# Designing a minibinder for ATP phosphoribosyltransferase

The target is ATP phosphoribosyltransferase from Pezizomycotina.

Target sequence: MAAALQRFTLIFYAPTSAVAACKSAIFSAGAGRYPGRGNYTECSWQTLGTGQFRPGDAANPHIGSVGALEEVPEVRVETLCVGEDVVKRAVKALKGAHPYEEPAYHVIKLENY

Starting binder: SGYVKKFIKKMRKELKKAIKRLKELAKKNPDKANSVKLFIAYFRQLVKNMVKRLKEMLKEGKSKEKIKEFQERFAKNFSEKREIILEIVQ

Predicted complex (target, then binder):
């Protein structure tokens, strides 16, 4: 039986300068591929916004200073991952290409309606 | 500070090695040439930001211990990222 693979949405946040490398890494890992007739690849959606954070004492901030509230332009990217193996590889690839030591990201299971 | 300068020189040498390897892989895998350009730019920026951060830490009067902790974390993270990216483009 060829069971339907679990689908996920991978969401991550990155500085505008880092988005292209992060997308290239996760697409190389298999994210952004739709199985339909069109065989679309490198699929994602993104929006520019403002990220906010305050680095703690133990942080090694890529941007900002420990203890200071920071607001920086960031891009929220979302993309489809079909299969648990794909989303696991995509998260690893994201960490490889993301400028932060602890990138902000979410993995959401999708229903098959 | 000599130890900071020595570390920067070391990491710039590691960057050159990573770029050379990525360019070799791009020749073997031409369909990955655009991705390799993005990854080279990424690694260059990582090192540039590291240099900027080290200079800021010196100006802020951070202890030698704190600066060495940053250096060790950066070197480890750079090596891990290099391994992940090289595997992606092979």
């Amino acid at each position: 039986m060829a069971a339907a693979l679990q689908r996920f949405t991978l969401i991550f946040y990155a500085p505008t300068s880092a988005v292209a490398a992060c997308k290239s890494a996760i697409f190389s890992a298999g994210a952004g591929r739709y199985p339909g007739r069109g065989n679309y690849t490198e699929c994602s959606w993104q929006t520019l916004g403002t990220g906010q954070f305050r680095p703690g004492d133990a942080a090694n901030p890529h941007i900002g200073s420990v203890g200071a509230l920071e607001e920086v332009p960031e891009v929220r990217v979302e993309t489809l991952c079909v299969g648990e193996d794909v989303v696991k590889r995509a998260v690893k690839a994201l960490k490889g290409a993301h400028p932060y030591e602890e990138p902000a990201y979410h993995v959401i299971k999708l229903e098959n309606y | 500070s000599g130890y900071v300068k020595k570390f920067i020189k070391k990491m710039r040498k590691e960057l050159k090695k990573a770029i050379k390897r990525l360019k070799e892989l791009a020749k073997k895998n031409p369909d990955k040439a655009n991705s390799v350009k993005l990854f080279i730019a990424y690694f260059r920026q990582l090192v540039k930001n590291m240099v900027k951060r080290l200079k800021e830490m010196l100006k802020e009067g951070k202890s030698k211990e704190k600066i060495k902790e940053f250096q060790e974390r950066f070197a480890k993270n750079f090596s891990e990222k290099r391994e992940i990216i090289l595997e992606i483009v092979q």

All structures and effects described here are computed, with the predicted binding interface as the basis for comparison; none is measured.

## 1. F39H

F39, on the binder's second helix, rests against target S24 and A25. With histidine there, the design is predicted to bind much worse, and no reliable pose emerges. A smaller, more polar ring is probably a poor cover for this largely nonpolar spot.

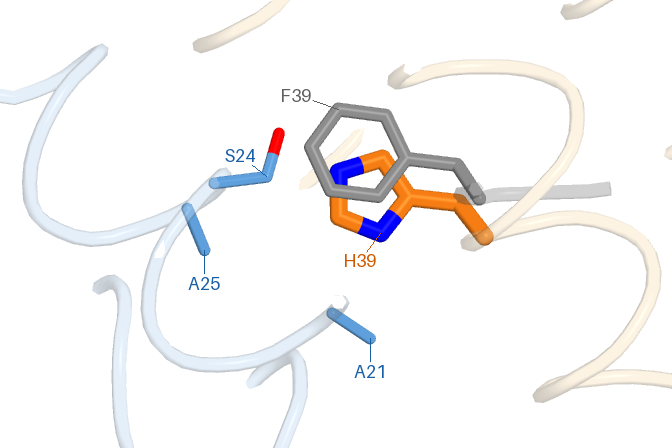
F39H beside target A21, S24 and A25, with the old side chain in gray, the new one in orange and target residues in blue. Only one of the repeated predictions is pictured each time, with dashes for its possible hydrogen bonds; the description keeps to bonds found in a majority of the models.

## 2. I88L

Near the end of the binder's third helix, I88 touches target A25 and A93. Computed binding goes up with leucine. L88 keeps those contacts and adds target S28 and A29, suggesting that branching farther from the backbone fits this alanine-rich surface better. This variant becomes the parent, the design on which further substitutions are made.

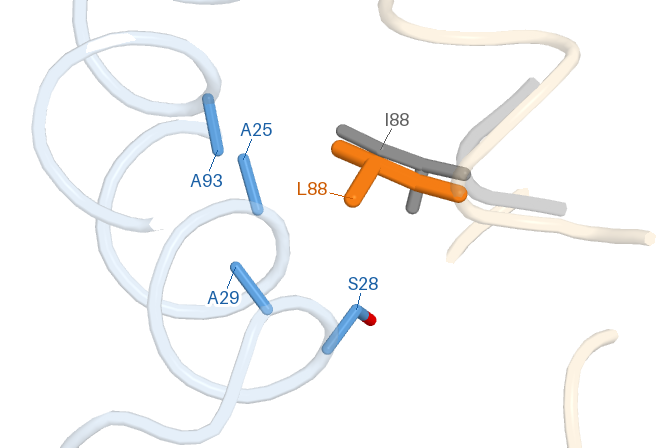
I88L with target A25, S28, A29 and A93.

## 3. S35D

Binder S35, in helix 2, forms a hydrogen bond with target S24. Aspartate leaves predicted binding about the same. D35 also bonds to S24, so one small polar group seems to stand in for another. The parent keeps serine.

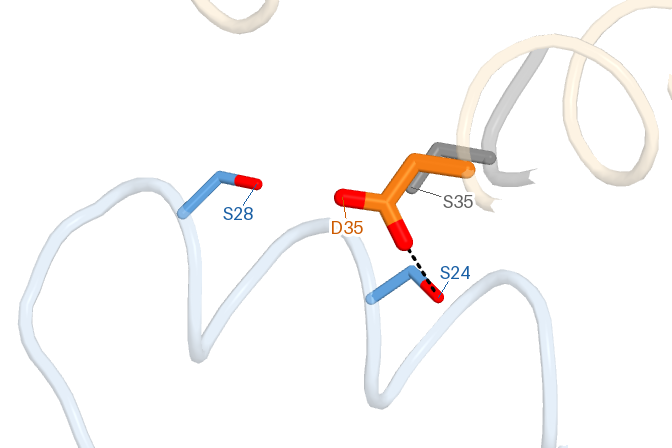
S35D with target S24 and S28.

## 4. K81Y

From helix 3, binder K81 lies against target G96 and hydrogen-bonds to the backbone of K95 and H98. The tyrosine variant is expected to be a far weaker binder and cannot be placed with confidence. Lysine's amine suits the exposed carbonyls at the end of a target helix, an arrangement that a rigid ring probably cannot reproduce.

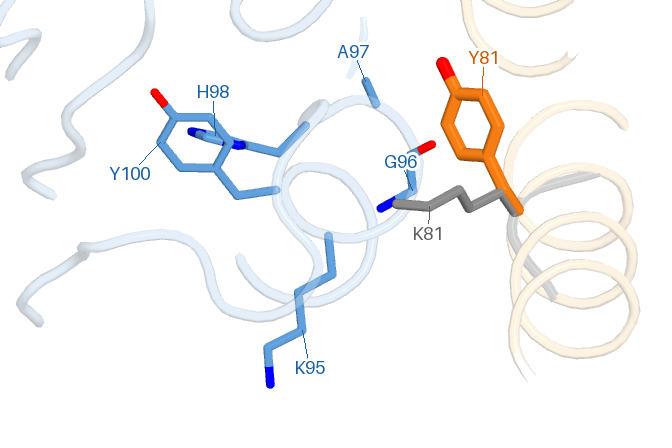
K81Y laid onto the parent's pose, with target K95, G96, A97, H98 and Y100.

## 5. S35L

Leucine now replaces binder S35, the hydrogen-bond partner of target S24. Computed binding drops sharply, leaving the pose uncertain. Since aspartate is tolerated, the likely problem is a bulky nonpolar group crowding the target's hydroxyl without bonding to it.

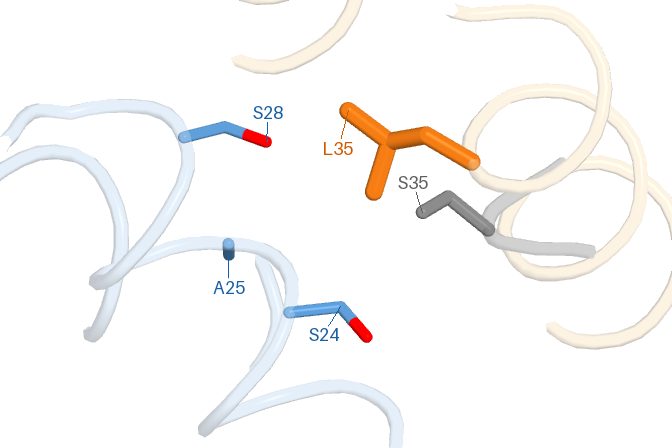
S35L with target S24, A25 and S28.

## 6. L38N

In the parent, helix 2 residue L38 sits against target A20 and A21. Asparagine is predicted to boost binding. N38 still touches both alanines and forms a hydrogen bond with target S24, while binder S35 loses its bond to that serine and binder Y42 gains contact with target A21. The amide may supply a better-placed partner for S24 and let the helix settle closer. L38N is carried forward with I88L.

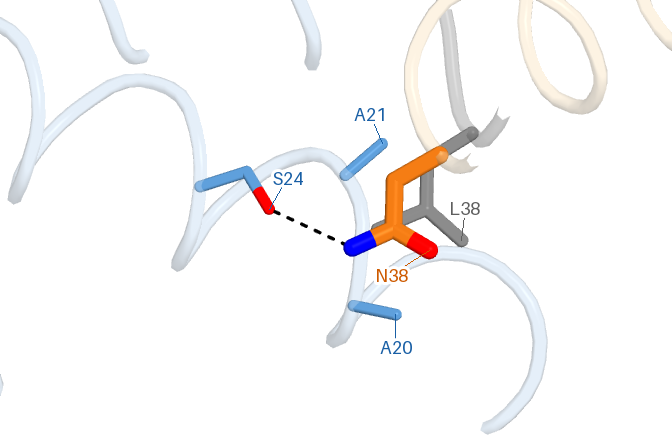
L38N with target A20, A21 and S24.

## 7. K81T

Threonine takes the place of binder K81, which touches target G96 and bonds to the backbone of K95 and H98. This variant is predicted to bind much worse, with no dependable pose. Threonine can donate a hydrogen bond, but it is uncharged and probably too short to reach those carbonyls.

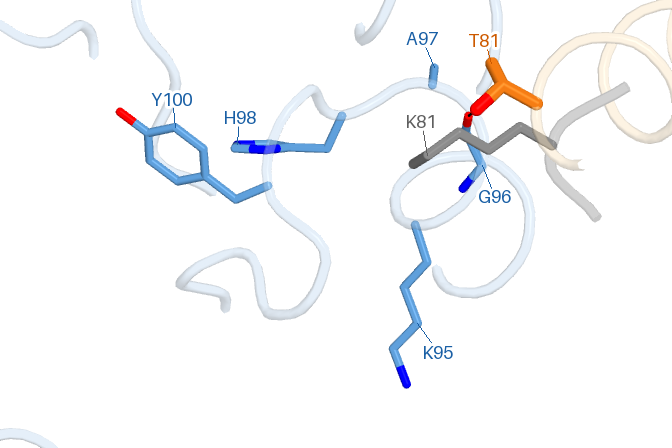
K81T with target K95, G96, A97, H98 and Y100.

## 8. L88A

Binder L88 covers target A25, S28, A29 and A93. Trimming it to alanine is predicted to diminish binding greatly, and the binder no longer docks convincingly. Because the target's side chains here are so small, the binder probably has to supply the bulk that fills the space between them.

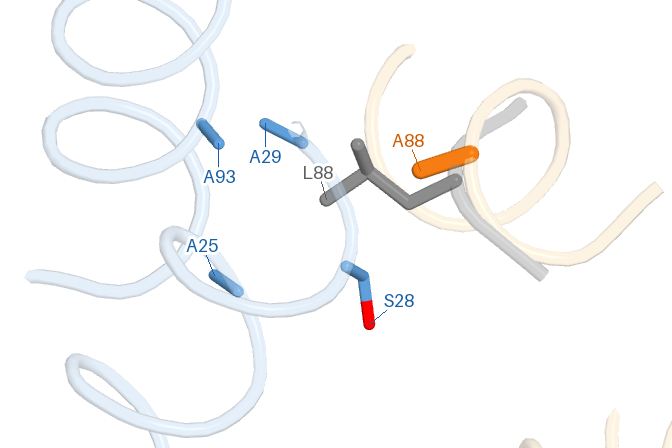
L88A laid onto the parent's pose, with target A25, S28, A29 and A93.

## 9. Y42F

Binder Y42, in helix 2, lies against target A21, G96, A97, H98 and P99, and hydrogen-bonds to the backbone of G96 and H98. The phenylalanine variant is expected to be a stronger binder. F42 touches the same residues, although the backbone bonds disappear, as does one between binder N77 and target E101. The ring seems to be what matters, and the hydroxyl's bonds may not repay the cost of shedding water. Y42F joins I88L and L38N in the parent.

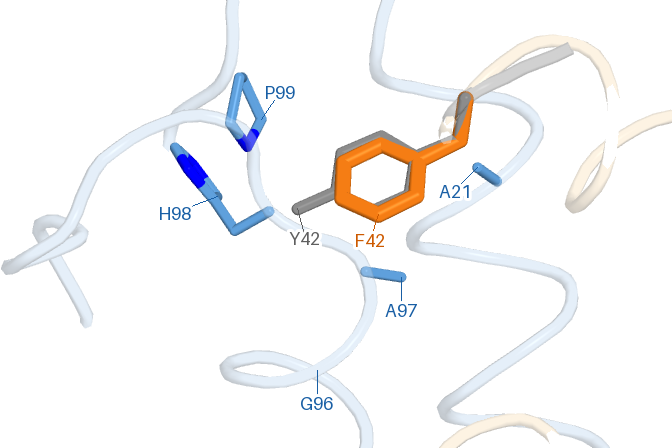
Y42F with target A21, G96, A97, H98 and P99.

## 10. L88P

Proline replaces binder L88, which spans target A25, S28, A29 and A93. Computed binding goes down steeply. P88 makes no lasting contact with the target, and a new contact between binder L46 and target P99 does not compensate. Like alanine, proline probably leaves the patch uncovered, and it may also distort the end of the helix.

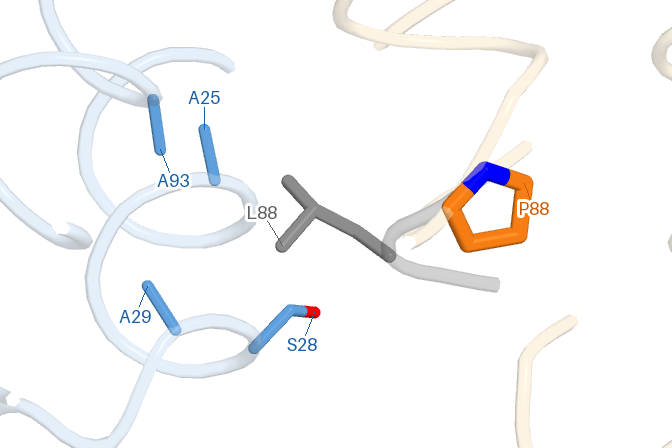
L88P with target A25, S28, A29 and A93.

## 11. F70Y

F70, on binder helix 3, leans against N60 in a target loop. Predicted binding is essentially unchanged with tyrosine. Y70 makes the same contact, and its hydroxyl apparently adds nothing useful. Phenylalanine stays.

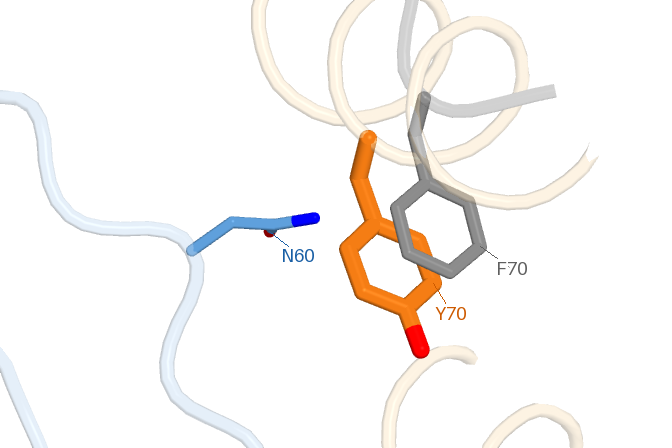
F70Y with target N60.

## 12. F42P

Binder F42, which touches target A21 and the stretch from G96 to P99, becomes proline. The design is predicted to bind far worse. P42 reaches only target A97, and the pose shifts: binder F39 leaves target A21 and S24 for G96 and A97, binder N38 loses target A20, and binder Q45 meets target H62. Losing the ring while putting a helix breaker in mid-helix probably explains the rearrangement.

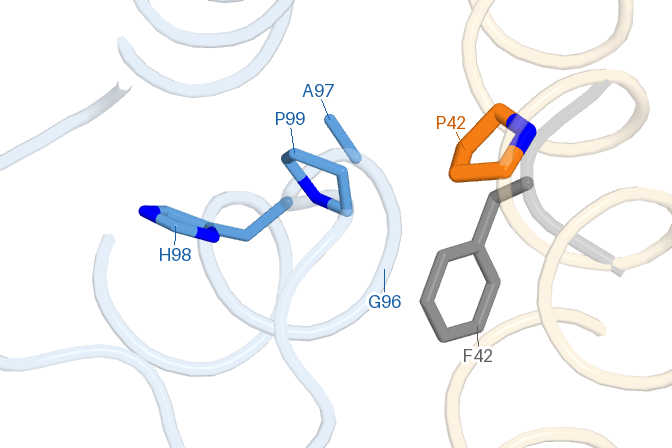
F42P with target G96, A97, H98 and P99, the old binder laid onto the new pose.

## 13. E56Q

E56, on binder helix 2, has no consistent contact with the target. Glutamine makes no appreciable difference to computed binding. Q56 does not engage the target either, so the charge here appears unimportant to the interface. The parent is retained.

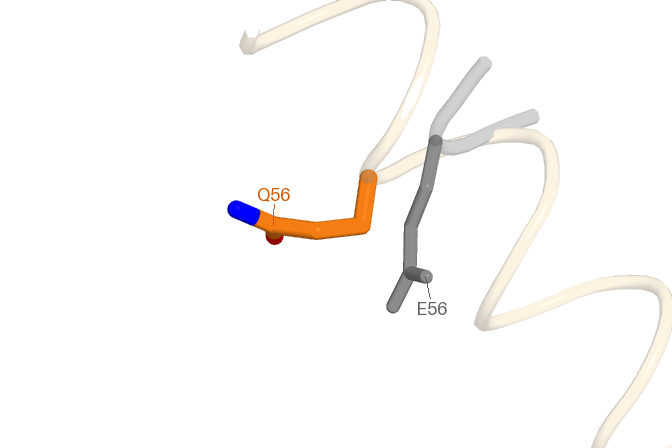
E56Q, with no target residue close enough to be drawn.

## 14. F70W

Tryptophan replaces binder F70 against target N60. The variant is predicted to bind about as well as the parent. W70 keeps the contact and adds a hydrogen bond to N60, but on an exposed loop such a bond may merely replace one to water. The substitution is not kept.

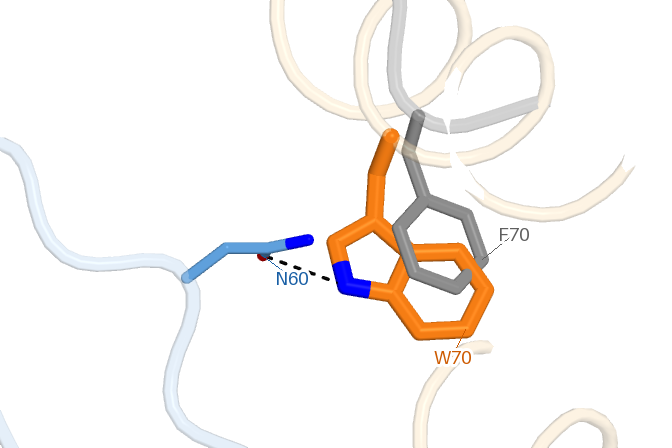
F70W with target N60.

## 15. F39W

In the current parent, binder F39 touches target A21, S24 and A25. Computed binding holds roughly steady with tryptophan. W39 extends to target S28 and hydrogen-bonds to the backbone of A21. Taken with the histidine result, this suggests that the site needs a large, mostly nonpolar ring, and that phenylalanine is already enough. F39 remains.

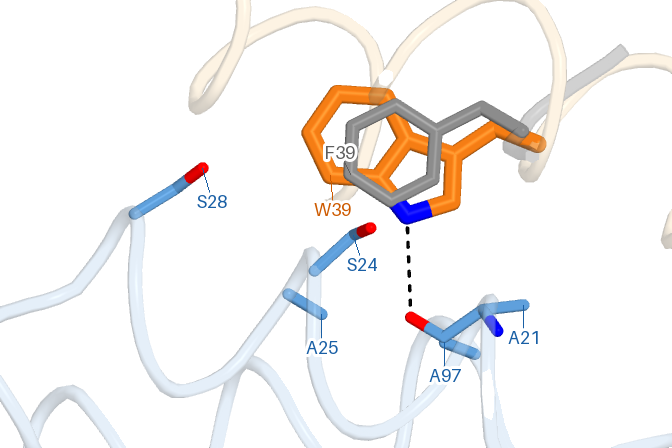
F39W with target A21, S24, A25, S28 and A97.

## 16. F42T

Threonine replaces binder F42, whose ring meets target A21 and G96 through P99. The result is expected to be a weaker binder. T42 only grazes target A21 and A97, and the lost ring apparently outweighs gains elsewhere: binder L46 touches target P99, and binder K81 bonds to the backbone of target Y100. The decline is milder than with proline, perhaps because threonine disturbs the helix less.

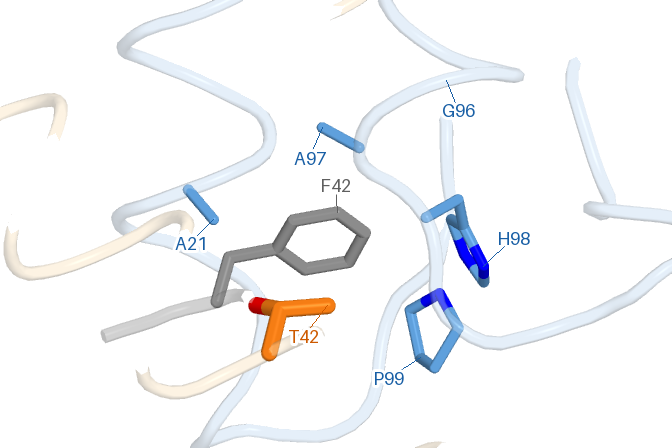
F42T with target A21, G96, A97, H98 and P99.

## 17. K81Y

This substitution returns in a parent that now includes N38 and F42, where binder K81 still touches target G96 and bonds to the backbone of K95 and H98. It is again predicted to diminish binding severely, and no trustworthy pose results. The changes on helix 2 apparently do not relieve the dependence on lysine.

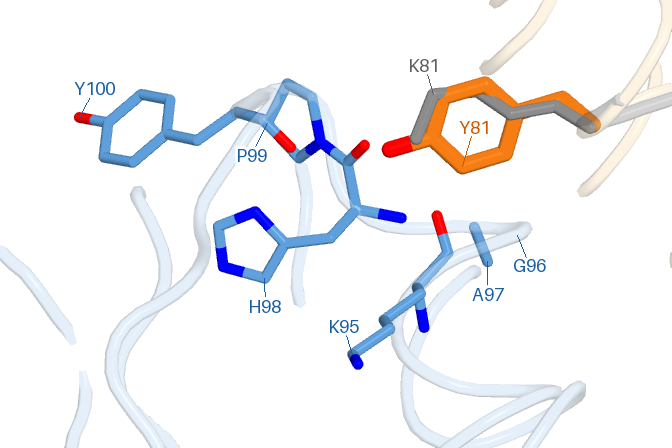
K81Y laid onto the parent's pose, with target K95, G96, A97, H98, P99 and Y100.

## The resulting design

The best design is variant 9, combining L38N + Y42F + I88L. It is expected to be a much stronger binder than the starting design, and its interface is predicted with confidence.

Final binder: SGYVKKFIKKMRKELKKAIKRLKELAKKNPDKANSVKNFIAFFRQLVKNMVKRLKEMLKEGKSKEKIKEFQERFAKNFSEKREIILELVQ

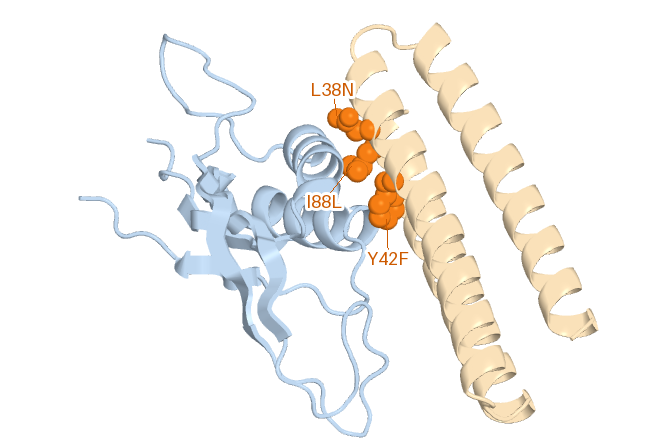
The final complex, with the target in pale blue, the binder in pale orange and the side chains that differ from the start as orange spheres.

## What the predictions favor

The target presents a helical surface rich in small residues, and the predictions favor covering it with sizeable nonpolar side chains. Binder position 42 does best with phenylalanine, against target A21 and G96 through P99. Position 39 takes phenylalanine or tryptophan over target A21, S24 and A25, and position 88 prefers leucine across target A25, S28, A29 and A93.

The favored polar groups are lysine at binder position 81, reaching the target backbone at K95 and H98, and asparagine at 38, bonding to target S24. Binder position 70 accepts phenylalanine, tyrosine or tryptophan about equally. Binder I84 and I85 near target G96, N49 against target H62, and the salt bridge from R73 to target E101 also line the interface but are untested.

In the binder, the predictions argue against short side chains or proline at 42 and 88, histidine at 39, and tyrosine or threonine at 81. They also disfavor leucine at 35, at least while serine there bonds to target S24. Extra hydrogen bonds are not a goal in themselves: F39W and F70W add them with no predicted benefit, while Y42F gives them up and computed binding rises.